The site posed a mixed chemical problem: its strand and helix offered backbone groups for hydrogen bonding and nonpolar side chains for packing, with positively charged residues close by. It belonged to a ubiquitin-like domain-containing protein from Agaricomycetes fungi, and the binder was a 114-residue nanobody, numbered sequentially along its chain. All structures and effects described here came from computation, and none was measured by experiment.

Target sequence: MSQEPEDVKPKININIQTDDGTKITVLVRRDTKFSKVFQAAEKNSGKSQARTFKFTYEGKRIQKEETPAEVDMEDGDTIDAHLGQVGGGHPW

Starting nanobody: QVQLQESGGGLVQAGGSLRLSCAASGSVMPQKMFGWYRQAPGKQREFVAISKGEIRMWAGSVKGRFTISRDNAKNTVYLQMNSLEPEDTAVYYCNVEDMKWVYWGQGTQVTVSA

Predicted starting complex, target first:
């Protein structure tokens, strides 16, 4: 149970590396849901139309409801972002 | 409509610093996400930094050197650029996402000389 003010909780820098080698650094608290991080990362892909990615950490798919703490990420760790499609793909 | 006004650009020597400002004006100013982008001659516009709530993101090339901050009371976002390198030379644009619209500023030139 946290007894400290919110501003004292540590934040970590994580990297998101896309298929084209582009790297983005994200500053978040370790209890921030990945859904918030991924939504922002997808929106800043540099196109007028957002791209959708699949995100993995150490080769395993990250669930959007997980947090950096739950997957035991450390400061400086890297998430791989793989190009995918939303709405245009049929998973089946 | 929202209008964005960038300021703070100019000529600076390598290793120097600049602070860019992006002030939003207009009748509707519900700001959720501010971004900084840049475009060097002959290149596509690239992401530099965004601020969305408590989340901050940076392109890897500027991490540790650039800091994005915002003053919500003034509808202004800032980009503090330190340890500037000639490769940072570009026109810098801010944008803001307001409801379903994305608004862009006119850009401000940053030139870093060796």
């Amino acid at each position: 149970m946290s007894q400290e003010p919110e501003d004292v909780k540590p934040k970590i820098n994580i990297n998101i590396q896309t298929d084209d080698g582009t790297k983005i650094t994200v500053l978040v608290r370790r209890d921030t849901k990945f859904s918030k991080v991924f939504q922002a990362a997808e929106k800043n892909s540099g196109k007028s139309q957002a791209r959708t990615f699949k995100f993995t950490y150490e080769g395993k798919r990250i669930q959007k409801e997980e947090t950096p703490a739950e997957v035991d990420m450390e400061d400086g760790d890297t998430i791989d972002a793989h190009l995918g499609q939303v709405g245009g793909g049929h998973p089946w | 409509q929202v209008q964005l006004q960038e300021s703070g650009g100019g000529l600076v020597q390598a290793g120097g610093s600049l602070r860019l400002s992006c002030a939003a004006s207009g009748s509707v100013m519900p700001q959720k996400m501010f971004g900084w982008y840049r475009q060097a001659p002959g290149k596509q516009r690239e992401f530099v930094a965004i601020s969305k709530g408590e989340i901050r993101m940076w392109a890897g090339s500027v991490k540790g050197r650039f800091t994005i901050s915002r003053d919500n009371a003034k509808n202004t976002v800032y980009l503090q650029m330190n340890s500037l390198e000639p490769e940072d030379t570009a026109v810098y644009y801010c944008n803001v996402e307001d409801m379903k619209w994305v608004y862009w500023g006119q850009g401000t030139q940053v030139t870093v000389s060796a």

In the starting model, binder Arg56, Trp58 and Gly60 paired backbone to backbone with target strand residues Leu27, Thr25 and Lys23, respectively. Binder Ile55 and Met57, in CDR2, packed against both that strand and the neighboring helix, while Glu54 formed a salt bridge with target Arg29. Each mutant was made from, and compared with, the best design at that point, called the parent.

## Mutant 1: position 53

Changing glycine 53 to aspartate gave a mutant predicted to outperform the parent in binding. The CDR2 glycine had made no stable contact, whereas the aspartate grazed target Lys36 on the helix, and binder Glu54 gained a hydrogen bond to target Thr32. A negative charge near the lysine may have helped, although the direct contact was marginal. The change was carried forward.

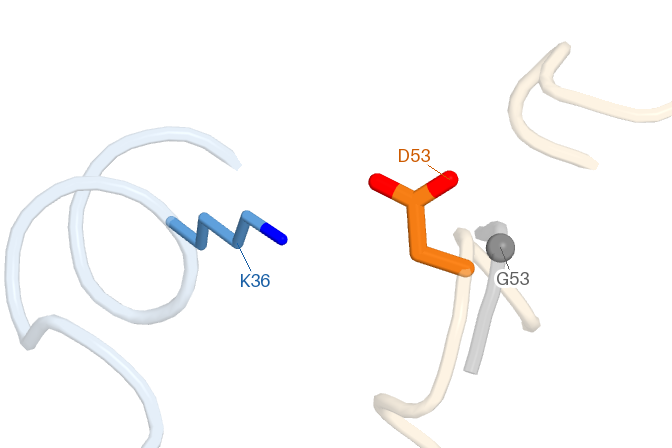
Glycine 53 to aspartate is shown near target Lys36, with the old side chain in gray, the new one in orange and target residues in blue. Here and below, any dashes link polar atoms that lie close in one sampled model; only those that persist from model to model count as bonds in the text.

## Mutant 2: positions 50 and 55

Checked in silico, isoleucine 50 to arginine with isoleucine 55 to tyrosine looked like a major downgrade. In the parent's CDR2, Ile50 only brushed target Ala40 and Asn44, but Ile55 packed against target Val28, Thr32, Lys36 and Val37. The mutant could not be placed reliably on the target. A bulky ring may have crowded the space around position 55, though the arginine could also have been responsible.

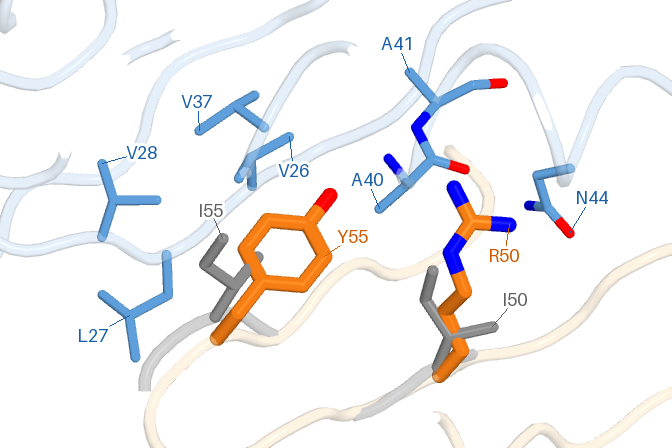
Isoleucine 50 to arginine and isoleucine 55 to tyrosine are overlaid on the parent's pose, near target Val28, Val37, Ala40 and Asn44.

## Mutant 3: position 57

With methionine 57 changed to phenylalanine, predicted engagement of the target waned sharply. The methionine had lain between the target's strand (Ile24, Val26) and helix (Val37, Ala40), and no dependable model of the complex emerged without it. Since both side chains are nonpolar, the likely issue was shape: methionine can bend into a groove that a rigid ring cannot follow.

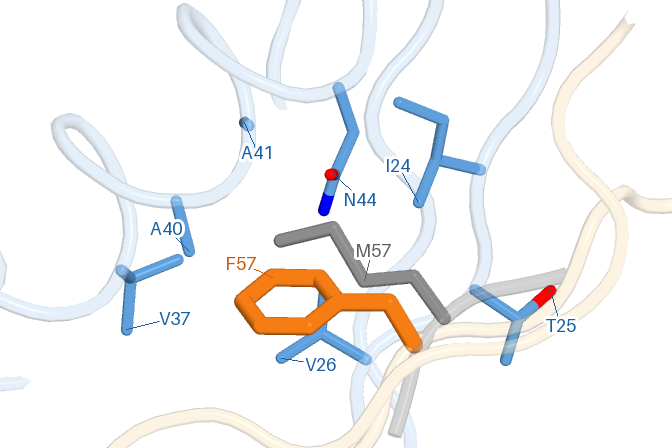
Methionine 57 to phenylalanine is shown among target Ile24, Val26, Val37 and Ala40.

## Mutant 4: positions 54 and 57

Glutamate 54 to aspartate with methionine 57 to aspartate gave a modelled interaction that lost much of the parent's strength. Binder Glu54 had rested against target Arg29, hydrogen-bonded to Thr32 and formed a salt bridge with Lys36. The mutant's placement was uncertain, and the two changes were not separated. Burying a carboxylate in the nonpolar groove vacated by Met57 would, however, be expected to be costly.

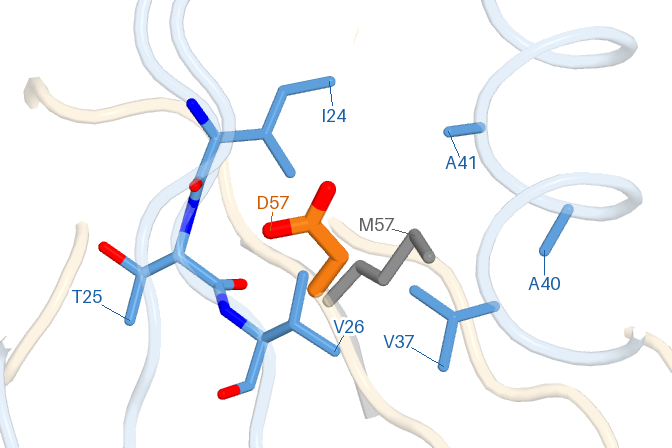
Methionine 57 to aspartate is overlaid on the parent's pose, beside target Ile24, Val26, Val37 and Ala40.

## Mutant 5: positions 54 and 57

After glutamate 54 to phenylalanine and methionine 57 to arginine, predicted affinity stood far below that of the parent. No trustworthy binding arrangement was found. Phenylalanine could not reproduce the glutamate's polar bonds to target Thr32 and Lys36, and arginine, though long and flexible like methionine, brought a charge to the nonpolar groove. Either change might have sufficed.

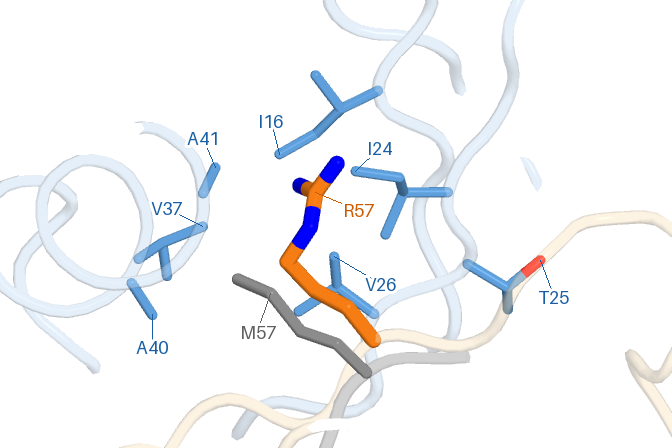
Methionine 57 to arginine is superimposed on the parent's pose, with target Ile24, Val26, Val37 and Ala40 around it.

## Mutant 6: position 55

The isoleucine 55 to histidine mutant was predicted to underperform the parent by a wide margin. Where the isoleucine had packed against target Val28, Thr32, Lys36 and Val37, the histidine left the complex without a credible pose. This single change suggested that a flat, polar ring was a poor substitute for a branched hydrocarbon beside the target's valines.

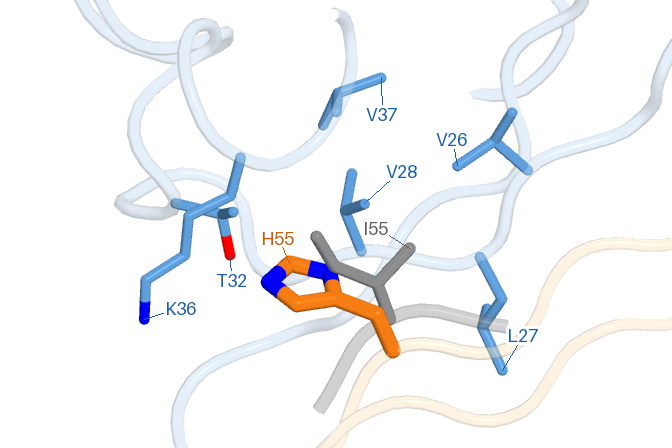
Isoleucine 55 to histidine is overlaid on the parent's pose, near target Val28, Thr32, Lys36 and Val37.

## Mutant 7: position 102

Tested in silico, valine 102 to serine made no appreciable difference. Neither side chain at this CDR3 position had a lasting contact with the target, which probably explained the indifference. The parent was retained.

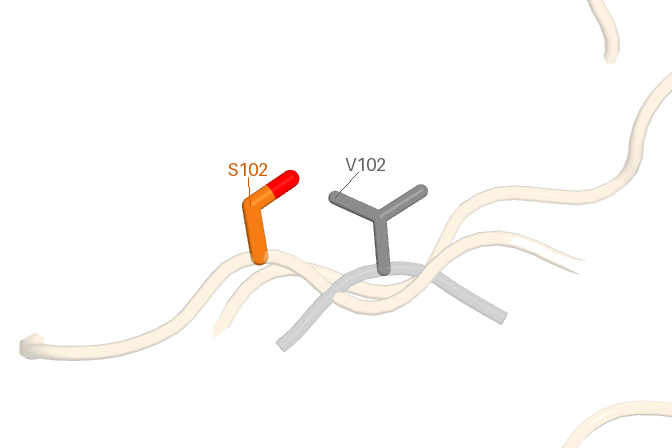
Valine 102 to serine is shown with no target residue close enough to be drawn.

## Mutant 8: positions 56 and 58

Modelled engagement fell steeply with arginine 56 to asparagine and tryptophan 58 to glutamate. These CDR2 residues had paired through their backbones with target Leu27 and Thr25, and the tryptophan had also packed against both. The mutant yielded no reliable complex. Backbone bonds do not require a particular side chain, but losing the ring's cover and introducing asparagine, which has a low strand propensity, may have destabilized the pairing.

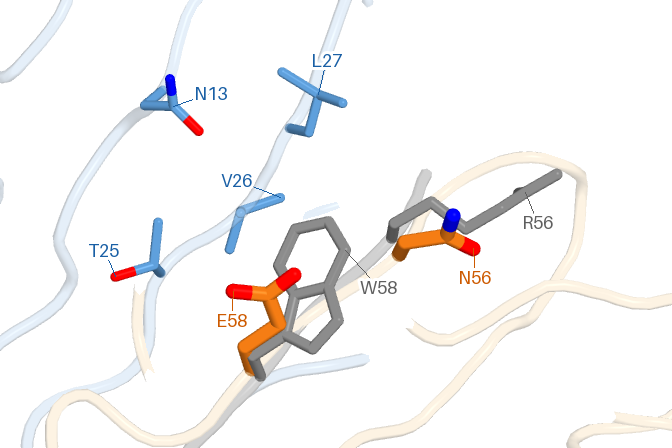
Arginine 56 to asparagine and tryptophan 58 to glutamate are shown beside target Thr25, Val26 and Leu27.

## Mutant 9: positions 54, 55 and 56

Combining glutamate 54 to leucine, isoleucine 55 to valine and arginine 56 to asparagine left the predicted interaction far weaker than the parent's. The changes removed the carboxylate that had bonded to target Thr32 and Lys36, shortened the side chain against target Val28 and Val37, and altered the residue paired with target Leu27. With no secure pose to examine, the loss could not be assigned to any one of them.

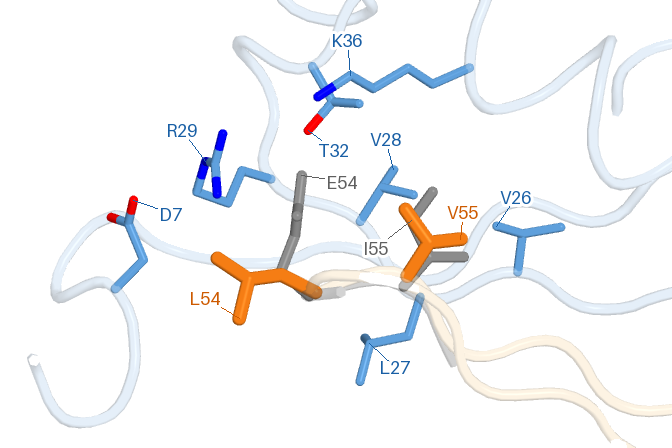
Glutamate 54 to leucine and isoleucine 55 to valine are shown near target Val28, Arg29, Thr32 and Lys36.

## Mutant 10: positions 54, 58 and 59

Computed affinity after glutamate 54 to leucine, tryptophan 58 to asparagine and alanine 59 to lysine lay well below the parent's. The mutant could not be positioned with confidence. It lacked both the acid at 54 and the ring that had covered target Thr25 and Leu27. In addition, binder Ala59 had skimmed target Lys23, so a lysine there may have met a like charge.

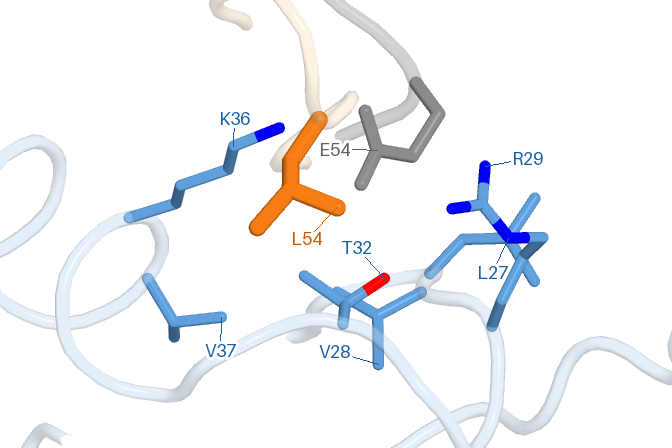
Glutamate 54 to leucine is superimposed on the parent's pose, near target Arg29, Thr32 and Lys36.

## Mutant 11: positions 52, 56 and 58

A mutant carrying lysine 52 to methionine, arginine 56 to glutamate and tryptophan 58 to tyrosine was predicted to bind better than the parent. Binder Lys52 had hardly reached target Gln39, whereas methionine packed along the helix at Lys36, Gln39 and Ala40. Glu56 kept the backbone bond to target Leu27, packed against it and added a salt bridge to target Lys11. Tyr58 kept the backbone bond to target Thr25 but lost the tryptophan's packing.

Nearby, binder Glu54 traded its bond to target Thr32 for a backbone hydrogen bond with Lys11, while binder Ile55 and Met57 lost packing against target Val28 and Val37, respectively. Removing two positive charges and adding a negative one plausibly suited this basic surface, but no change could be credited individually. All three were carried forward.

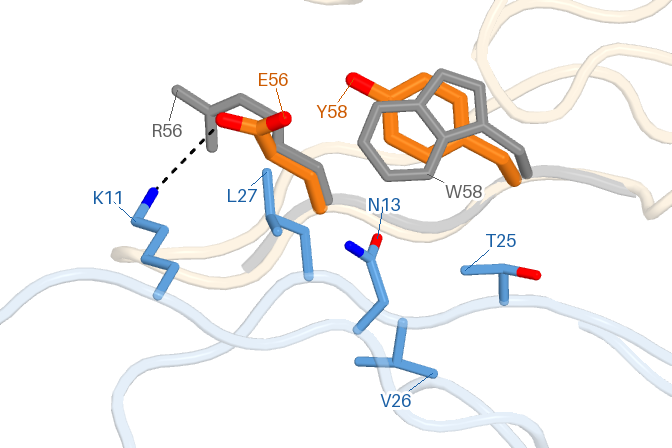
Arginine 56 to glutamate and tryptophan 58 to tyrosine are shown with target Lys11, Thr25 and Leu27.

## Mutant 12: position 33

In silico, methionine 33 to glutamate looked like an upgrade. The CDR1 methionine had packed against target Lys43 on the helix, and the glutamate formed a salt bridge with it instead. Charge pairing apparently outweighed the loss of packing between binder Ile50 and target Asn44, and between binder Ile55 and target Lys36. This mutant became the parent.

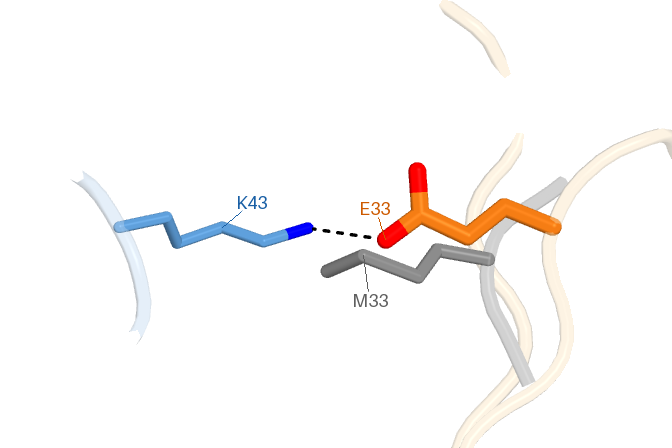
Methionine 33 to glutamate is shown beside target Lys43.

## Mutant 13: positions 53, 56 and 58

With aspartate 53 to tyrosine, glutamate 56 to aspartate and tyrosine 58 to phenylalanine, predicted engagement diminished greatly. In this parent, Asp53 packed against target Lys36 and formed a salt bridge with it; the tyrosine made only glancing contact. Positions 56 and 58 kept their backbone bonds, but the shorter Asp56 no longer packed against target Leu27. Hydrogen bonds from binder Tyr37 to target Asn44 and from binder Glu54 to target Lys11 also disappeared. Added packing by binder Ile55 and Met57 evidently did not offset these combined losses.

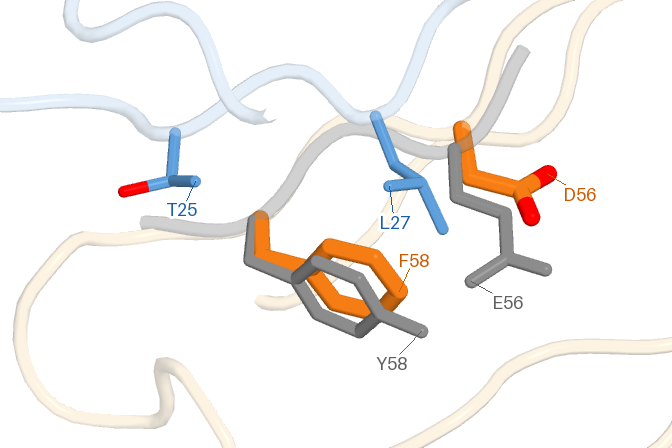
Glutamate 56 to aspartate and tyrosine 58 to phenylalanine are shown against target Thr25 and Leu27.

## Mutant 14: positions 55 and 58

The modelled interaction lost considerable strength after isoleucine 55 to leucine and tyrosine 58 to glutamate. Leucine gave up target Thr32 but kept Val28 and Val37 and reached Val26, Lys36 and Ala40. Glu58 retained the backbone bond to target Thr25 and packed against it. However, binder Asp53 lost its packing on target Lys36, and Glu54 lost its links to target Lys11 and Arg29. Broader local packing thus seemed to come at the expense of the neighboring acids, although which change caused this was unresolved.

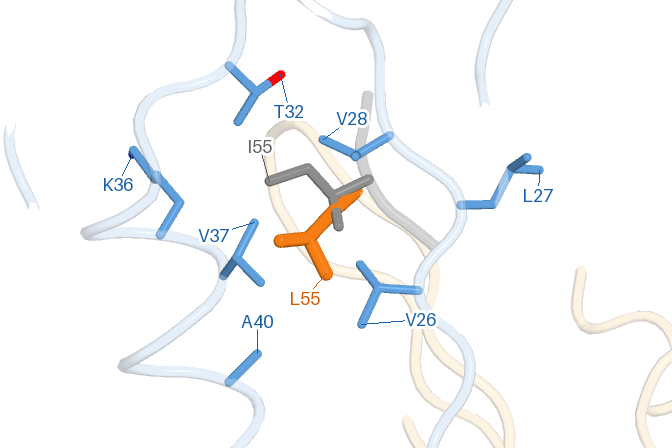
Isoleucine 55 to leucine is shown among target Val26, Val28, Lys36, Val37 and Ala40.

## Mutant 15: position 56

Predicted affinity after glutamate 56 to valine stood far below that of the parent. Valine preserved the backbone bond to target Leu27 but not the packing against it. Binder Ile55 gained contact with target Lys36 as Asp53 lost its packing there, and Glu54 lost its backbone bond with target Lys11. Because arginine had also been accommodated at 56, side-chain length may have mattered, along with the loss of an acid near Lys11.

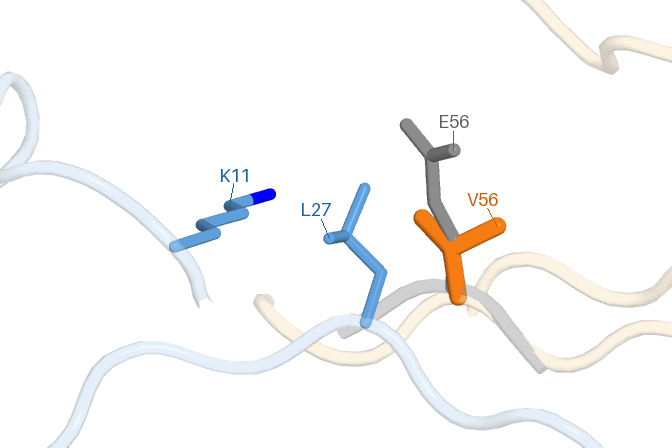
Glutamate 56 to valine is shown near target Lys11 and Leu27.

## Mutant 16: positions 33, 50 and 54

The mutant with glutamate 33 to aspartate, isoleucine 50 to leucine and glutamate 54 to aspartate was predicted to underperform the parent. Asp33 maintained the salt bridge to target Lys43, and Leu50 packed against target Ala40, which isoleucine had only brushed. Asp54 kept the backbone bond with target Lys11 but lacked the salt bridge to Arg29. That loss may have contributed, despite extra helix packing by binder Ile55 and Met57, but it could not be traced to a single change.

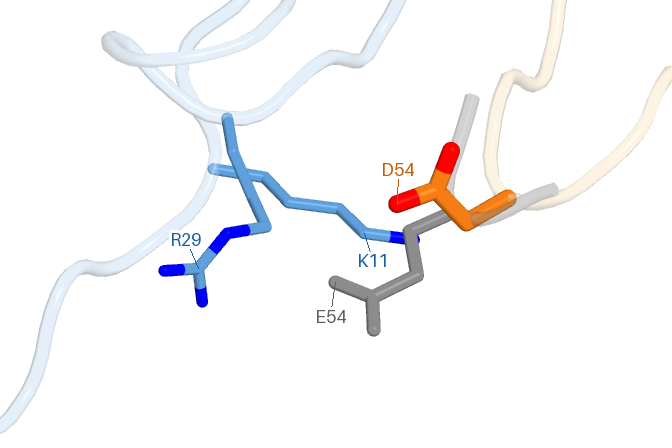
Glutamate 54 to aspartate is shown with target Lys11 and Arg29.

## Mutant 17: positions 54 and 102

Checked computationally, glutamate 54 to aspartate with valine 102 to serine looked like an improvement. Here Asp54 retained both the backbone bond with target Lys11 and the salt bridge to Arg29, and it also packed against the arginine. Binder Ser102 stayed clear of the target. Since the serine had been neutral in an earlier parent, the aspartate was the likelier contributor, though it was never tested alone. The contrast with mutants 4 and 16 suggested that its value depended on the accompanying changes. Both changes were carried forward.

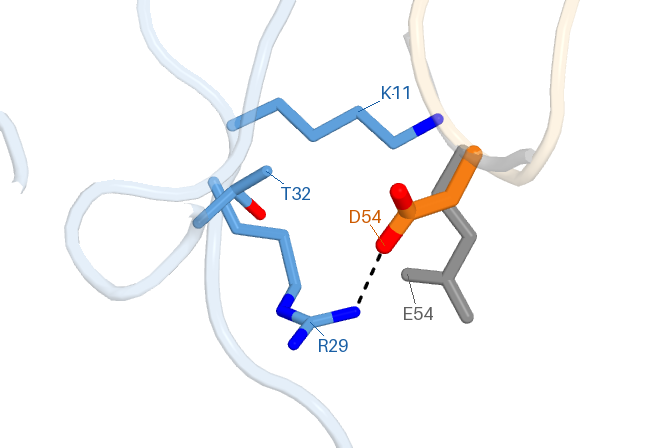
Glutamate 54 to aspartate is shown among target Lys11, Arg29 and Thr32.

## Mutant 18: position 52

Predicted engagement waned when methionine 52 was changed to aspartate. The methionine's packing against target Lys36 and Ala40 gave way to a salt bridge with Lys36. Binder Asp54 also paired with that lysine and lost its backbone bond with target Lys11, while Asp53 lost its hold on Lys36, and Ile55 gained packing on target Val26. The extra acid appeared to compete for a lysine that already had a partner, at the cost of nonpolar contact with the helix.

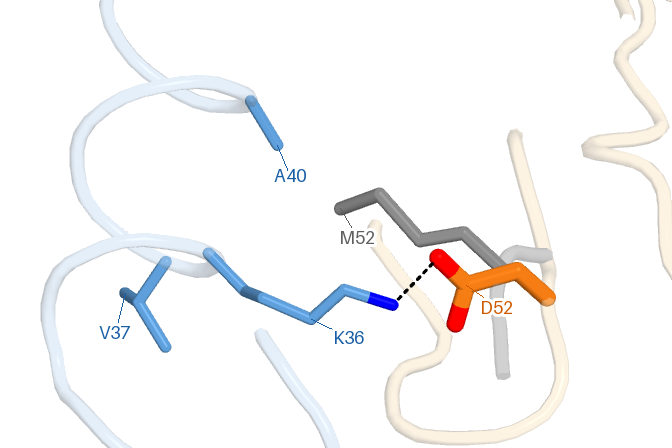
Methionine 52 to aspartate is shown beside target Lys36, Val37 and Ala40.

## Mutant 19: positions 50 and 57

Isoleucine 50 to proline with methionine 57 to alanine gave a computed interaction much weaker than the parent's. Binder Ile50 had only grazed target Asn44, whereas Met57 had packed against target Ile24, Val26, Val37, Ala40 and Ala41. No convincing complex was obtained. Alanine would be expected to leave that groove largely empty, and proline may also have distorted the binder's own strand.

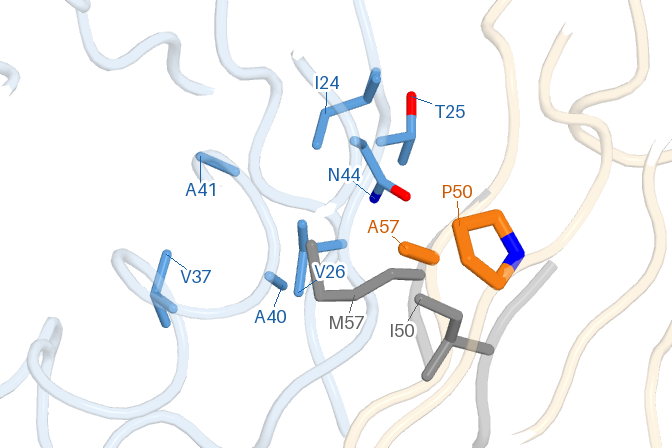
Isoleucine 50 to proline and methionine 57 to alanine are shown near target Ile24, Val26, Val37, Ala40 and Asn44.

## The final design and the preferences of the site

Mutant 17 was the best design overall, with a confidently modelled interface and predicted binding far better than that of the start. It differed from the starting nanobody in carrying Glu33, Met52, Asp53, Asp54, Glu56, Tyr58 and Ser102.

Final nanobody: QVQLQESGGGLVQAGGSLRLSCAASGSVMPQKEFGWYRQAPGKQREFVAISMDDIEMYAGSVKGRFTISRDNAKNTVYLQMNSLEPEDTAVYYCNVEDMKWSYWGQGTQVTVSA

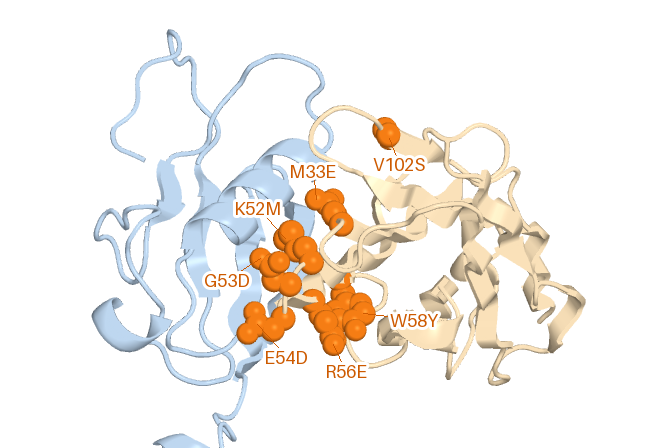
The whole final complex is shown with the target in pale blue, the binder in pale orange and the side chains that differ from the start as orange spheres.

The predictions favored a nonpolar center built on CDR2, with flexible Met57 between the target's strand and helix, Ile55 beside it and Met52 against the helix. Every mutant that replaced Ile55 or Met57 fared far worse, although only histidine at 55 and phenylalanine at 57 were tested alone. Binder positions 56, 58 and 60 paired with the target's strand, and the best designs had a long side chain at 56, preferably glutamate, and tyrosine at 58. Framework residues Tyr37, Phe47 and Lys63 added contacts that were not probed by substitution.

Around that center, the predictions favored acids matched to separate basic residues of the target: Glu33 to Lys43, Asp53 to Lys36 and Asp54 to Arg29. They disfavored rings or charges in the nonpolar groove, short side chains at 56, and a further acid at 52, where packing served better than another partner for target Lys36.